Researcher: The CheW-like domain-containing protein from Acidiferrobacter presents hydrophobic side chains among charges and exposed backbone. How does a minibinder cover the greasy parts without leaving polar groups unpaired?

The target is: MTDLRHYLQLRFAGQVFLMPNLPDILVEPRENMQVERKGRAAAERTVQGVSWLAYALGPDWAPLPESGWTRAVFLGIHAARPVGLLVDDLHLLPAGDLRVAPFTPLGPAPVPGRHLFPGAAVGQNGLTLVLAIDAVASYLRALGGDHGLGQ

The 80-residue starting binder is: MERKIRFEVPENSIEGYPSGLIADIEADPDELLLATIYDKDGNIVKDRKVAIIVEGKVYIIDDDNKVIVEVPLSDAEVTN

Co-folded model of the target and the binder:
């Protein structure tokens, strides 16, 4: 059956991706961010005394010190370690029929058990990779030096 | 286990290149598939474009999400 949830369309890493719009996501414009390199993070936002680090990704998903990003997409905002993905552009897609075809991985997940791409969506904009939010969050946390790097 | 996918690009897939193109696809990091397309002389024609394998087919998409290559996975060489 088609997926009837709302999706965020994200431009980053030289490509366009889709991500389900879930309640534990917070989108912030660049003007609300502290634009200052901290380790591999390109920006941060302090929320109630806690630093939420945000990362810009290049085409190979390696961290960049800077990019043309305009929004931070914070993931897991109710969890212990919220983490941000810096994107060049973001649009909320209207609710509708979105056919997501399963993606066949060719290699192991970058974080064990957390494959980044559960599928690809067939839509008006062609074929677009769909992101698994928890996997992306785990990937970004690993860039900050977590012990979860694909050991 | 790392897998690599290689195939001949169908004729007339890319403007200016009627035939002779080879696509080489690798996962990096891990499961993000990136295709590089070479001409017959080994020159890069398309560099590290996203590839998507779904429903038994391999797609290569351009920066504007436009599908530029679509081949059956069965036409590709798959190596580990």
């Amino acid at each position: 059956m088609t997926d009837l949830r709302h999706y965020l369309q994200l431009r980053f890493a030289g490509q366009v991706f889709l991500m389900p719009n879930l309640p534990d996501i917070l989108v912030e414009p660049r003007e609300n961010m502290q634009v200052e390199r901290k380790g591999r993070a390109a920006a941060e936002r302090t929320v109630q005394g806690v630093s939420w680090l945000a990362y810009a990704l290049g085409p190979d998903w390696a961290p960049l010190p800077e990019s043309g990003w305009t929004r931070a997409v914070f993931l897991g905002i109710h969890a212990a370690r919220p983490v941000g993905l810096l994107v060049d552009d973001l649009h909320l897609l209207p609710a509708g029929d979105l056919r997501v075809a399963p993606f066949t991985p060719l290699g192991p997940a970058p974080v064990p058990g957390r494959h980044l791409f559960p599928g690809a969506a067939v839509g008006q904009n062609g074929l677009t990779l769909v992101l698994a939010i928890d996997a992306v969050a785990s990937y970004l946390r690993a860039l900050g030096g977590d012990h979860g790097l694909g050991q | 286990m790392e897998r690599k996918i290689r195939f001949e690009v169908p004729e007339n897939s890319i403007e200016g290149y009627p035939s002779g193109l080879i696509a080489d696809i690798e996962a990096d990091p891990d499961e993000l598939l990136l295709a590089t397309i070479y001409d017959k002389d080994g020159n890069i024609v398309k560099d590290r474009k996203v590839a998507i394998i779904v429903e038994g087919k391999v797609y290569i998409i351009d920066d504007d999400n436009k599908v530029i290559v679509e081949v059956p996975l069965s036409d590709a060489e798959v190596t580990n």

Modeller: Each round tests substitutions against the template, the best design so far. The complexes are modelled, so every structure and binding outcome is a prediction, not a measurement.

Researcher: What happens with E31H/I53Q/I61G/D63P?

Modeller: Predicted binding is greatly reduced, with no reliable placement of the binder. In the template, binder E31 lies against target P110 and L116, and binder I53 against target L106. Making position 53 polar or loosening strand 5 with glycine could hurt, but the effects cannot be separated.

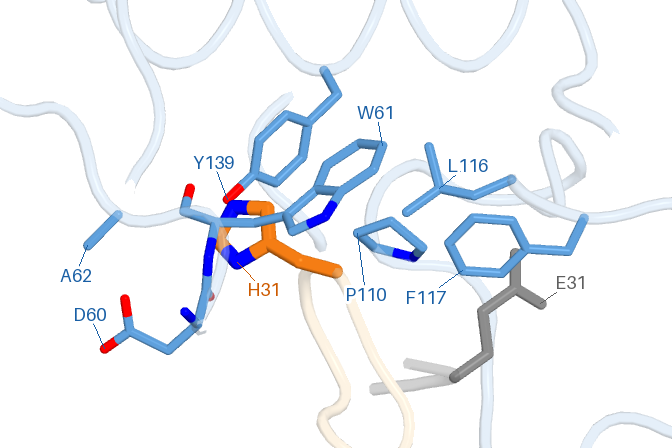
E31H overlaid on the earlier pose, with the old side chain gray, the new one orange, and target residues including P110 and L116 blue. Only one of the repeated predictions is pictured each time, with dashes for its possible hydrogen bonds; the discussion ignores those that don't recur across predictions.

Researcher: And V50I, in strand 4?

Modeller: It comes out ahead in the prediction and becomes the template. Valine rests on target Q15, whereas isoleucine reaches target F117. The extra carbon probably helps by meeting an aromatic surface.

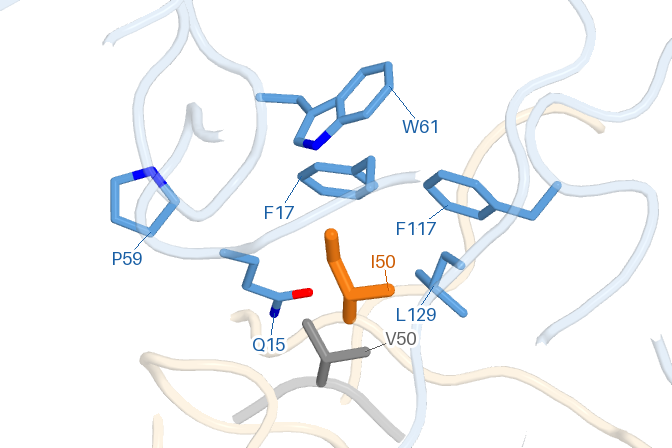
V50I beside target Q15, F117 and L129.

Researcher: What about I25V/D30A/I50L/I61V?

Modeller: Predicted binding is greatly improved, and all four carry forward. Binder loop residue 30 moves from target P110 to W61 and Y139, aromatics that plausibly suit a methyl better than a carboxylate. Binder L50 meets target Q15 and L129, while V61 draws back from target L127 and L129, and V25 grazes target L106. Binder R3 also gains a backbone hydrogen bond with that leucine. No single substitution can take the credit.

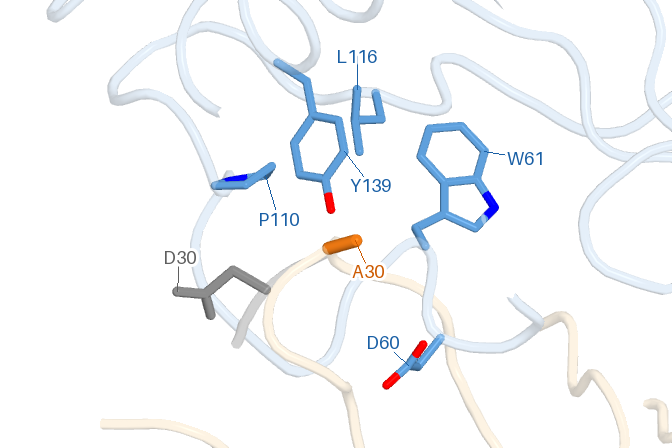
D30A near target W61 and Y139, with the old binder overlaid on the new pose.

Researcher: How does L32Y/L50V/E55K/V67M fare?

Modeller: It falls far behind in the prediction, and no dependable pose emerges. Binder L32 normally nestles among target F17, D60, W61 and F117, where tyrosine may be too bulky. E55K puts a positive charge where glutamate pairs with target R99. Either could contribute.

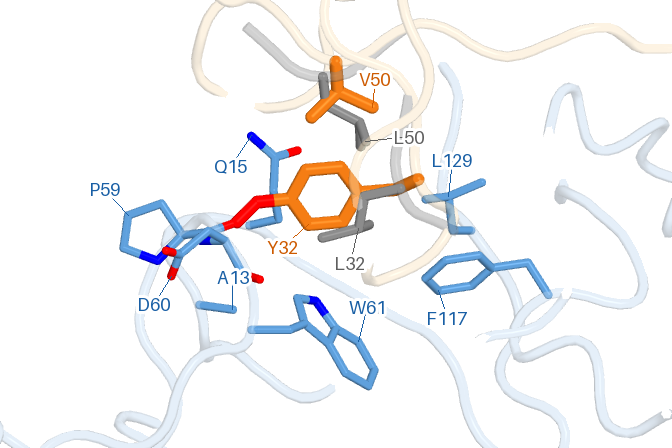
L32Y/L50V with target Q15, W61, F117 and L129.

Researcher: What does V61F do in strand 5?

Modeller: It is predicted to weaken binding sharply. The ring presses on target L127 and L129, where valine only brushes Q15 and L127. However, binder A27 loses target L106, A30 loses target W61, and E31 loses its hydrogen bond to target L116. Bulk here seems to disturb the fit elsewhere.

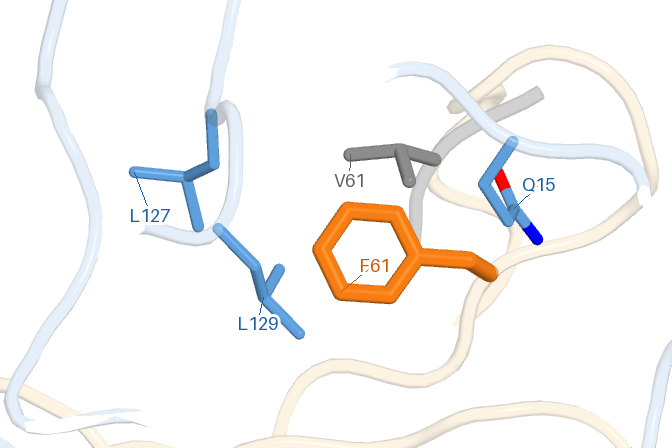
V61F beside target Q15, L127 and L129.

Researcher: And L33V, in strand 3?

Modeller: Predicted binding is reduced. Both side chains touch target F103 and L106, but binder D62 and D63 lose backbone hydrogen bonds to target Q15 and R11. The shorter, beta-branched valine may change how the binder sits.

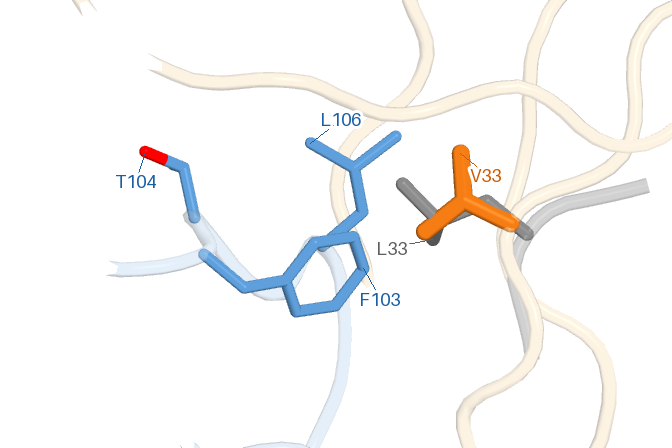
L33V with target F103, T104 and L106.

Researcher: What comes of the loop substitutions A30I/D63N?

Modeller: The pair comes out far behind in the prediction. Isoleucine retains target W61 and Y139 and adds P110, while asparagine preserves the backbone hydrogen bond to target R11. These contacts do not explain the loss.

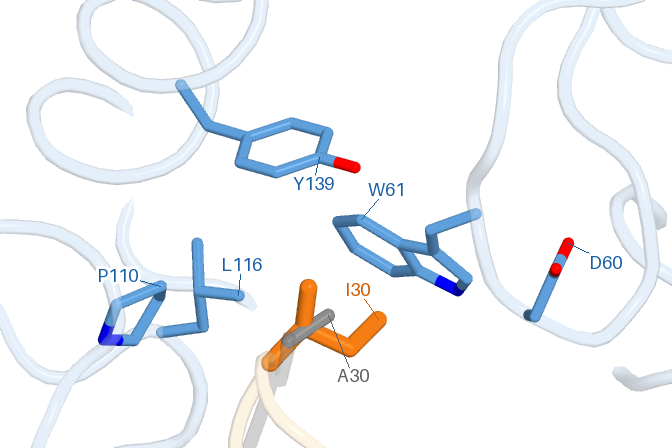
A30I among target W61, P110 and Y139.

Researcher: How about E31S, in strand 3?

Modeller: Predicted binding drops steeply. Glutamate lies along target P105, P110, H115 and F117, hydrogen bonding to H115 and the L116 backbone. Serine keeps P110 and bonds to the target's P108 backbone instead, apparently a poor exchange. Binder N65 also loses hydrogen bonds to target Q15 and L127.

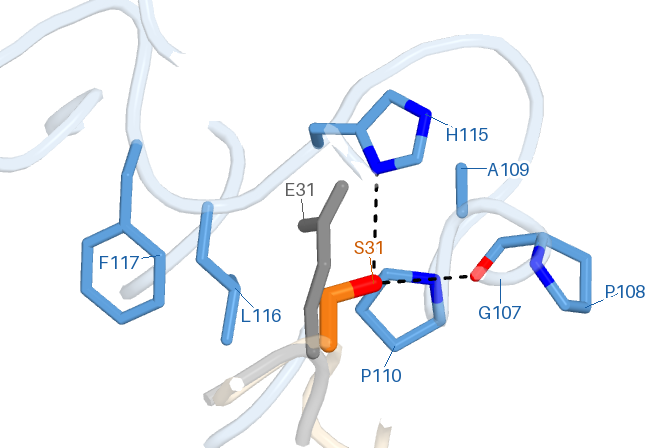
E31S near target P108, P110 and H115.

Researcher: And E31T?

Modeller: This too greatly reduces predicted binding. Threonine rests only on target L116, without glutamate's hydrogen bonds, and binder A30 loses target W61. A short hydroxyl side chain seems unable to stand in for glutamate.

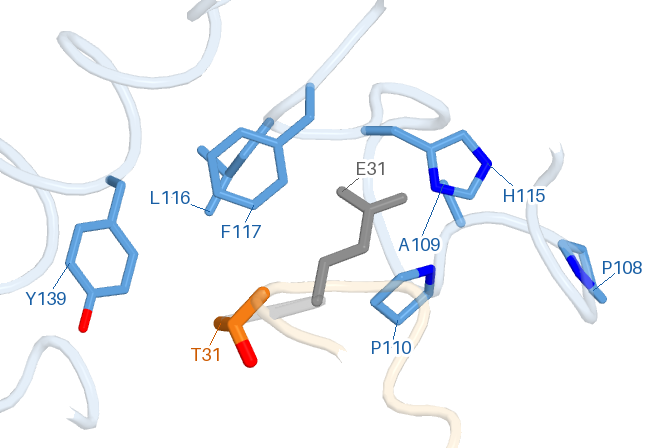
E31T near target H115, L116 and F117.

Researcher: What follows from A27I/E31K/E55R/N65Y?

Modeller: Predicted binding is much weaker, and the pose is uncertain. Two charges are reversed, including the partner of target R99. Binder A27, against target L106, grows larger, and N65 gives up the amide that bonds around target Q15 and V16. The blame cannot be assigned to one change.

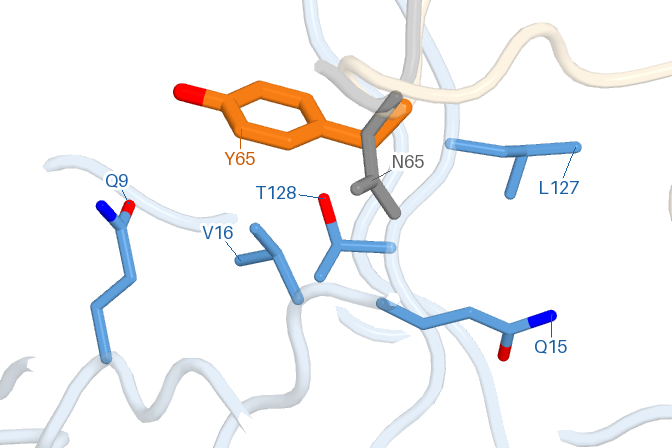
N65Y with target Q15, V16 and L127.

Researcher: What about D28T/E31G, in strands 2 and 3?

Modeller: Predicted binding is improved, making this the template. Threonine settles against target D60, which aspartate hardly reaches, perhaps because repulsion between like charges is relieved. Glycine gives up glutamate's network and only skims target F103 and F117, yet binder L34 gains target D60 and binder V54 gains target L127. Glycine may permit closer seating, or threonine may outweigh its cost.

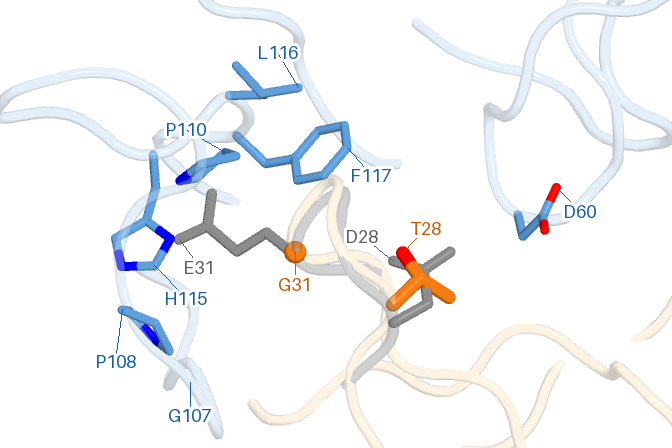
D28T/E31G with target D60, H115 and F117.

Researcher: And G31Y/R48Y?

Modeller: That variant lands far behind in the prediction. Binder Y31 lies along the target loop from G107 to P110, but Y48, in strand 4, offers nothing lasting in place of arginine's salt bridge to target D60. Binder L32 and L34 also leave that aspartate, so losses there may outweigh the new packing.

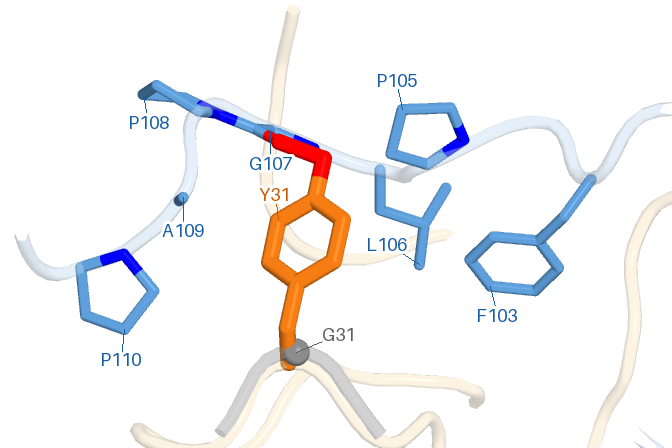
G31Y beside target G107, P108, A109 and P110.

Researcher: Does the loop substitution V67A change anything?

Modeller: Predicted binding is essentially unchanged, and the template keeps valine. Alanine loses contact with target G126 and L127 but retains the backbone hydrogen bond with target N125, suggesting that this side chain's packing adds little.

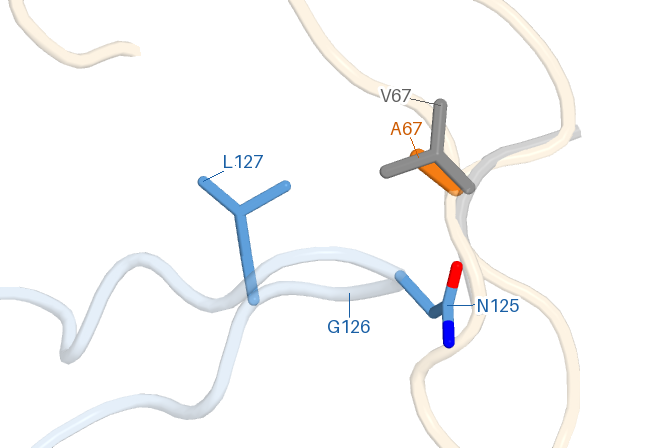
V67A with target N125, G126 and L127.

Researcher: How does V25Y/L50S/V61N/D64Y compare?

Modeller: It is predicted to weaken binding greatly. Binder S50 loses leucine's contact with target L129, and Y64 trades a salt bridge with target R11 for packing and a backbone bond to target G14. Binder N61 bonds to the target's L127 backbone, while Y25 finds no stable partner. Backbone bonds to target T104 and L106 disappear. The new contacts apparently cannot repay the losses.

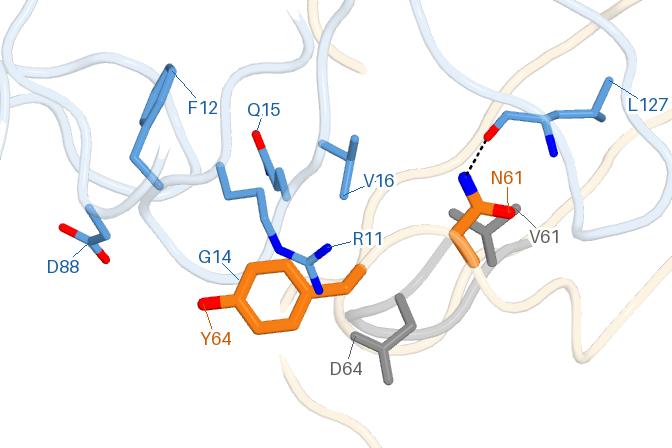
V61N/D64Y near target R11, G14, Q15 and L127.

Researcher: And L32S/R48K/Y59K/N65Y?

Modeller: Predicted binding is greatly reduced, and the binder shifts. Its S32 keeps target F117 but loses D60 and W61. Binder K48, though still positive, drops the salt bridge to target D60, and Y65 loses asparagine's side-chain hydrogen bonds. Binder K59 still touches target L127. Several losses probably add up.

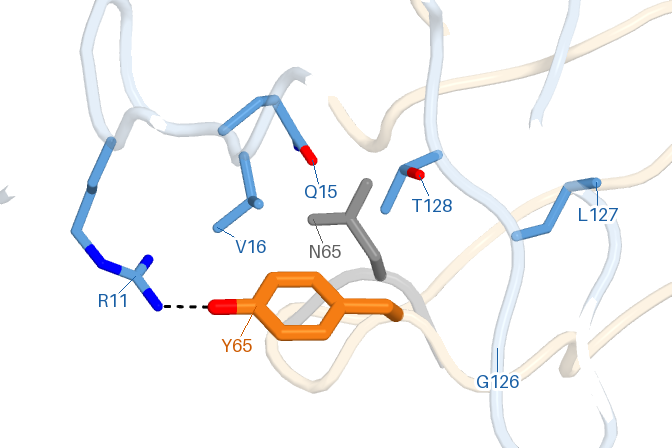
N65Y beside target Q15, V16 and L127.

Researcher: What about E2K/D63H, both in loops?

Modeller: The prediction is about level, so the template stands. Binder residue 2 only grazes target L106 through P108 with either charge. Binder residue 63 bonds to target R11 through its backbone, which histidine also supplies.

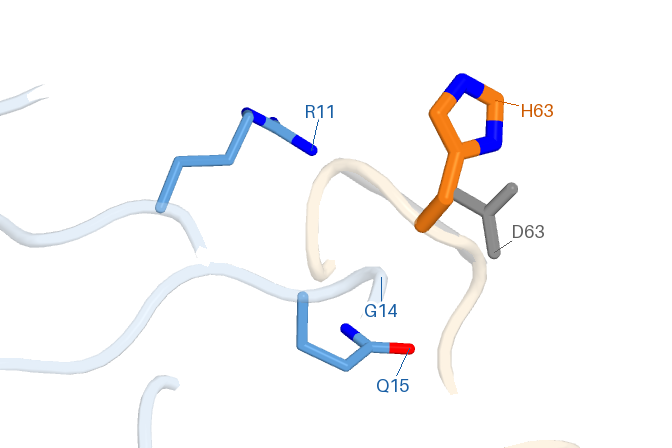
D63H near target R11, G14 and Q15.

Researcher: Which design ranks highest overall?

Modeller: The template carrying I25V/D28T/D30A/E31G/V50L/I61V, which has a confidently modelled interface and predicted binding far ahead of the start.

Its sequence is: MERKIRFEVPENSIEGYPSGLIADVEATPAGLLLATIYDKDGNIVKDRKLAIIVEGKVYIVDDDNKVIVEVPLSDAEVTN

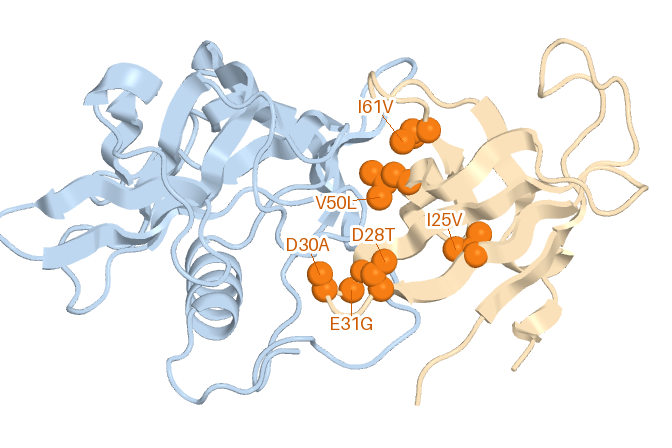
The whole final complex, target pale blue and binder pale orange, with side chains that differ from the start as orange spheres.

Researcher: What does this target want from a binder?

Modeller: The predictions favor a hydrophobic centre of moderately sized side chains: binder L32 against target W61 and F117, L33 and I53 against target L106, and L50 and I52 against target L129. Beside these, they favor alanine at binder position 30 and threonine at 28 paired with glycine at 31.

Around that centre, the favored design pairs binder R48, E55 and D64 with target D60, R99 and R11, respectively. Binder N65 supplies an amide for hydrogen bonding, and the backbones of R3 and I53 bond to target L106 and T104. Much of this support comes from grouped substitutions, so individual contributions remain uncertain.

The clearest things to avoid in the binder are phenylalanine at 61, serine or threonine at 31 and, less severely, valine at 33. Its positions 2, 63 and 67 tolerate some change. Overall, the predictions favor preserving the fit across the whole interface over adding contact at one spot.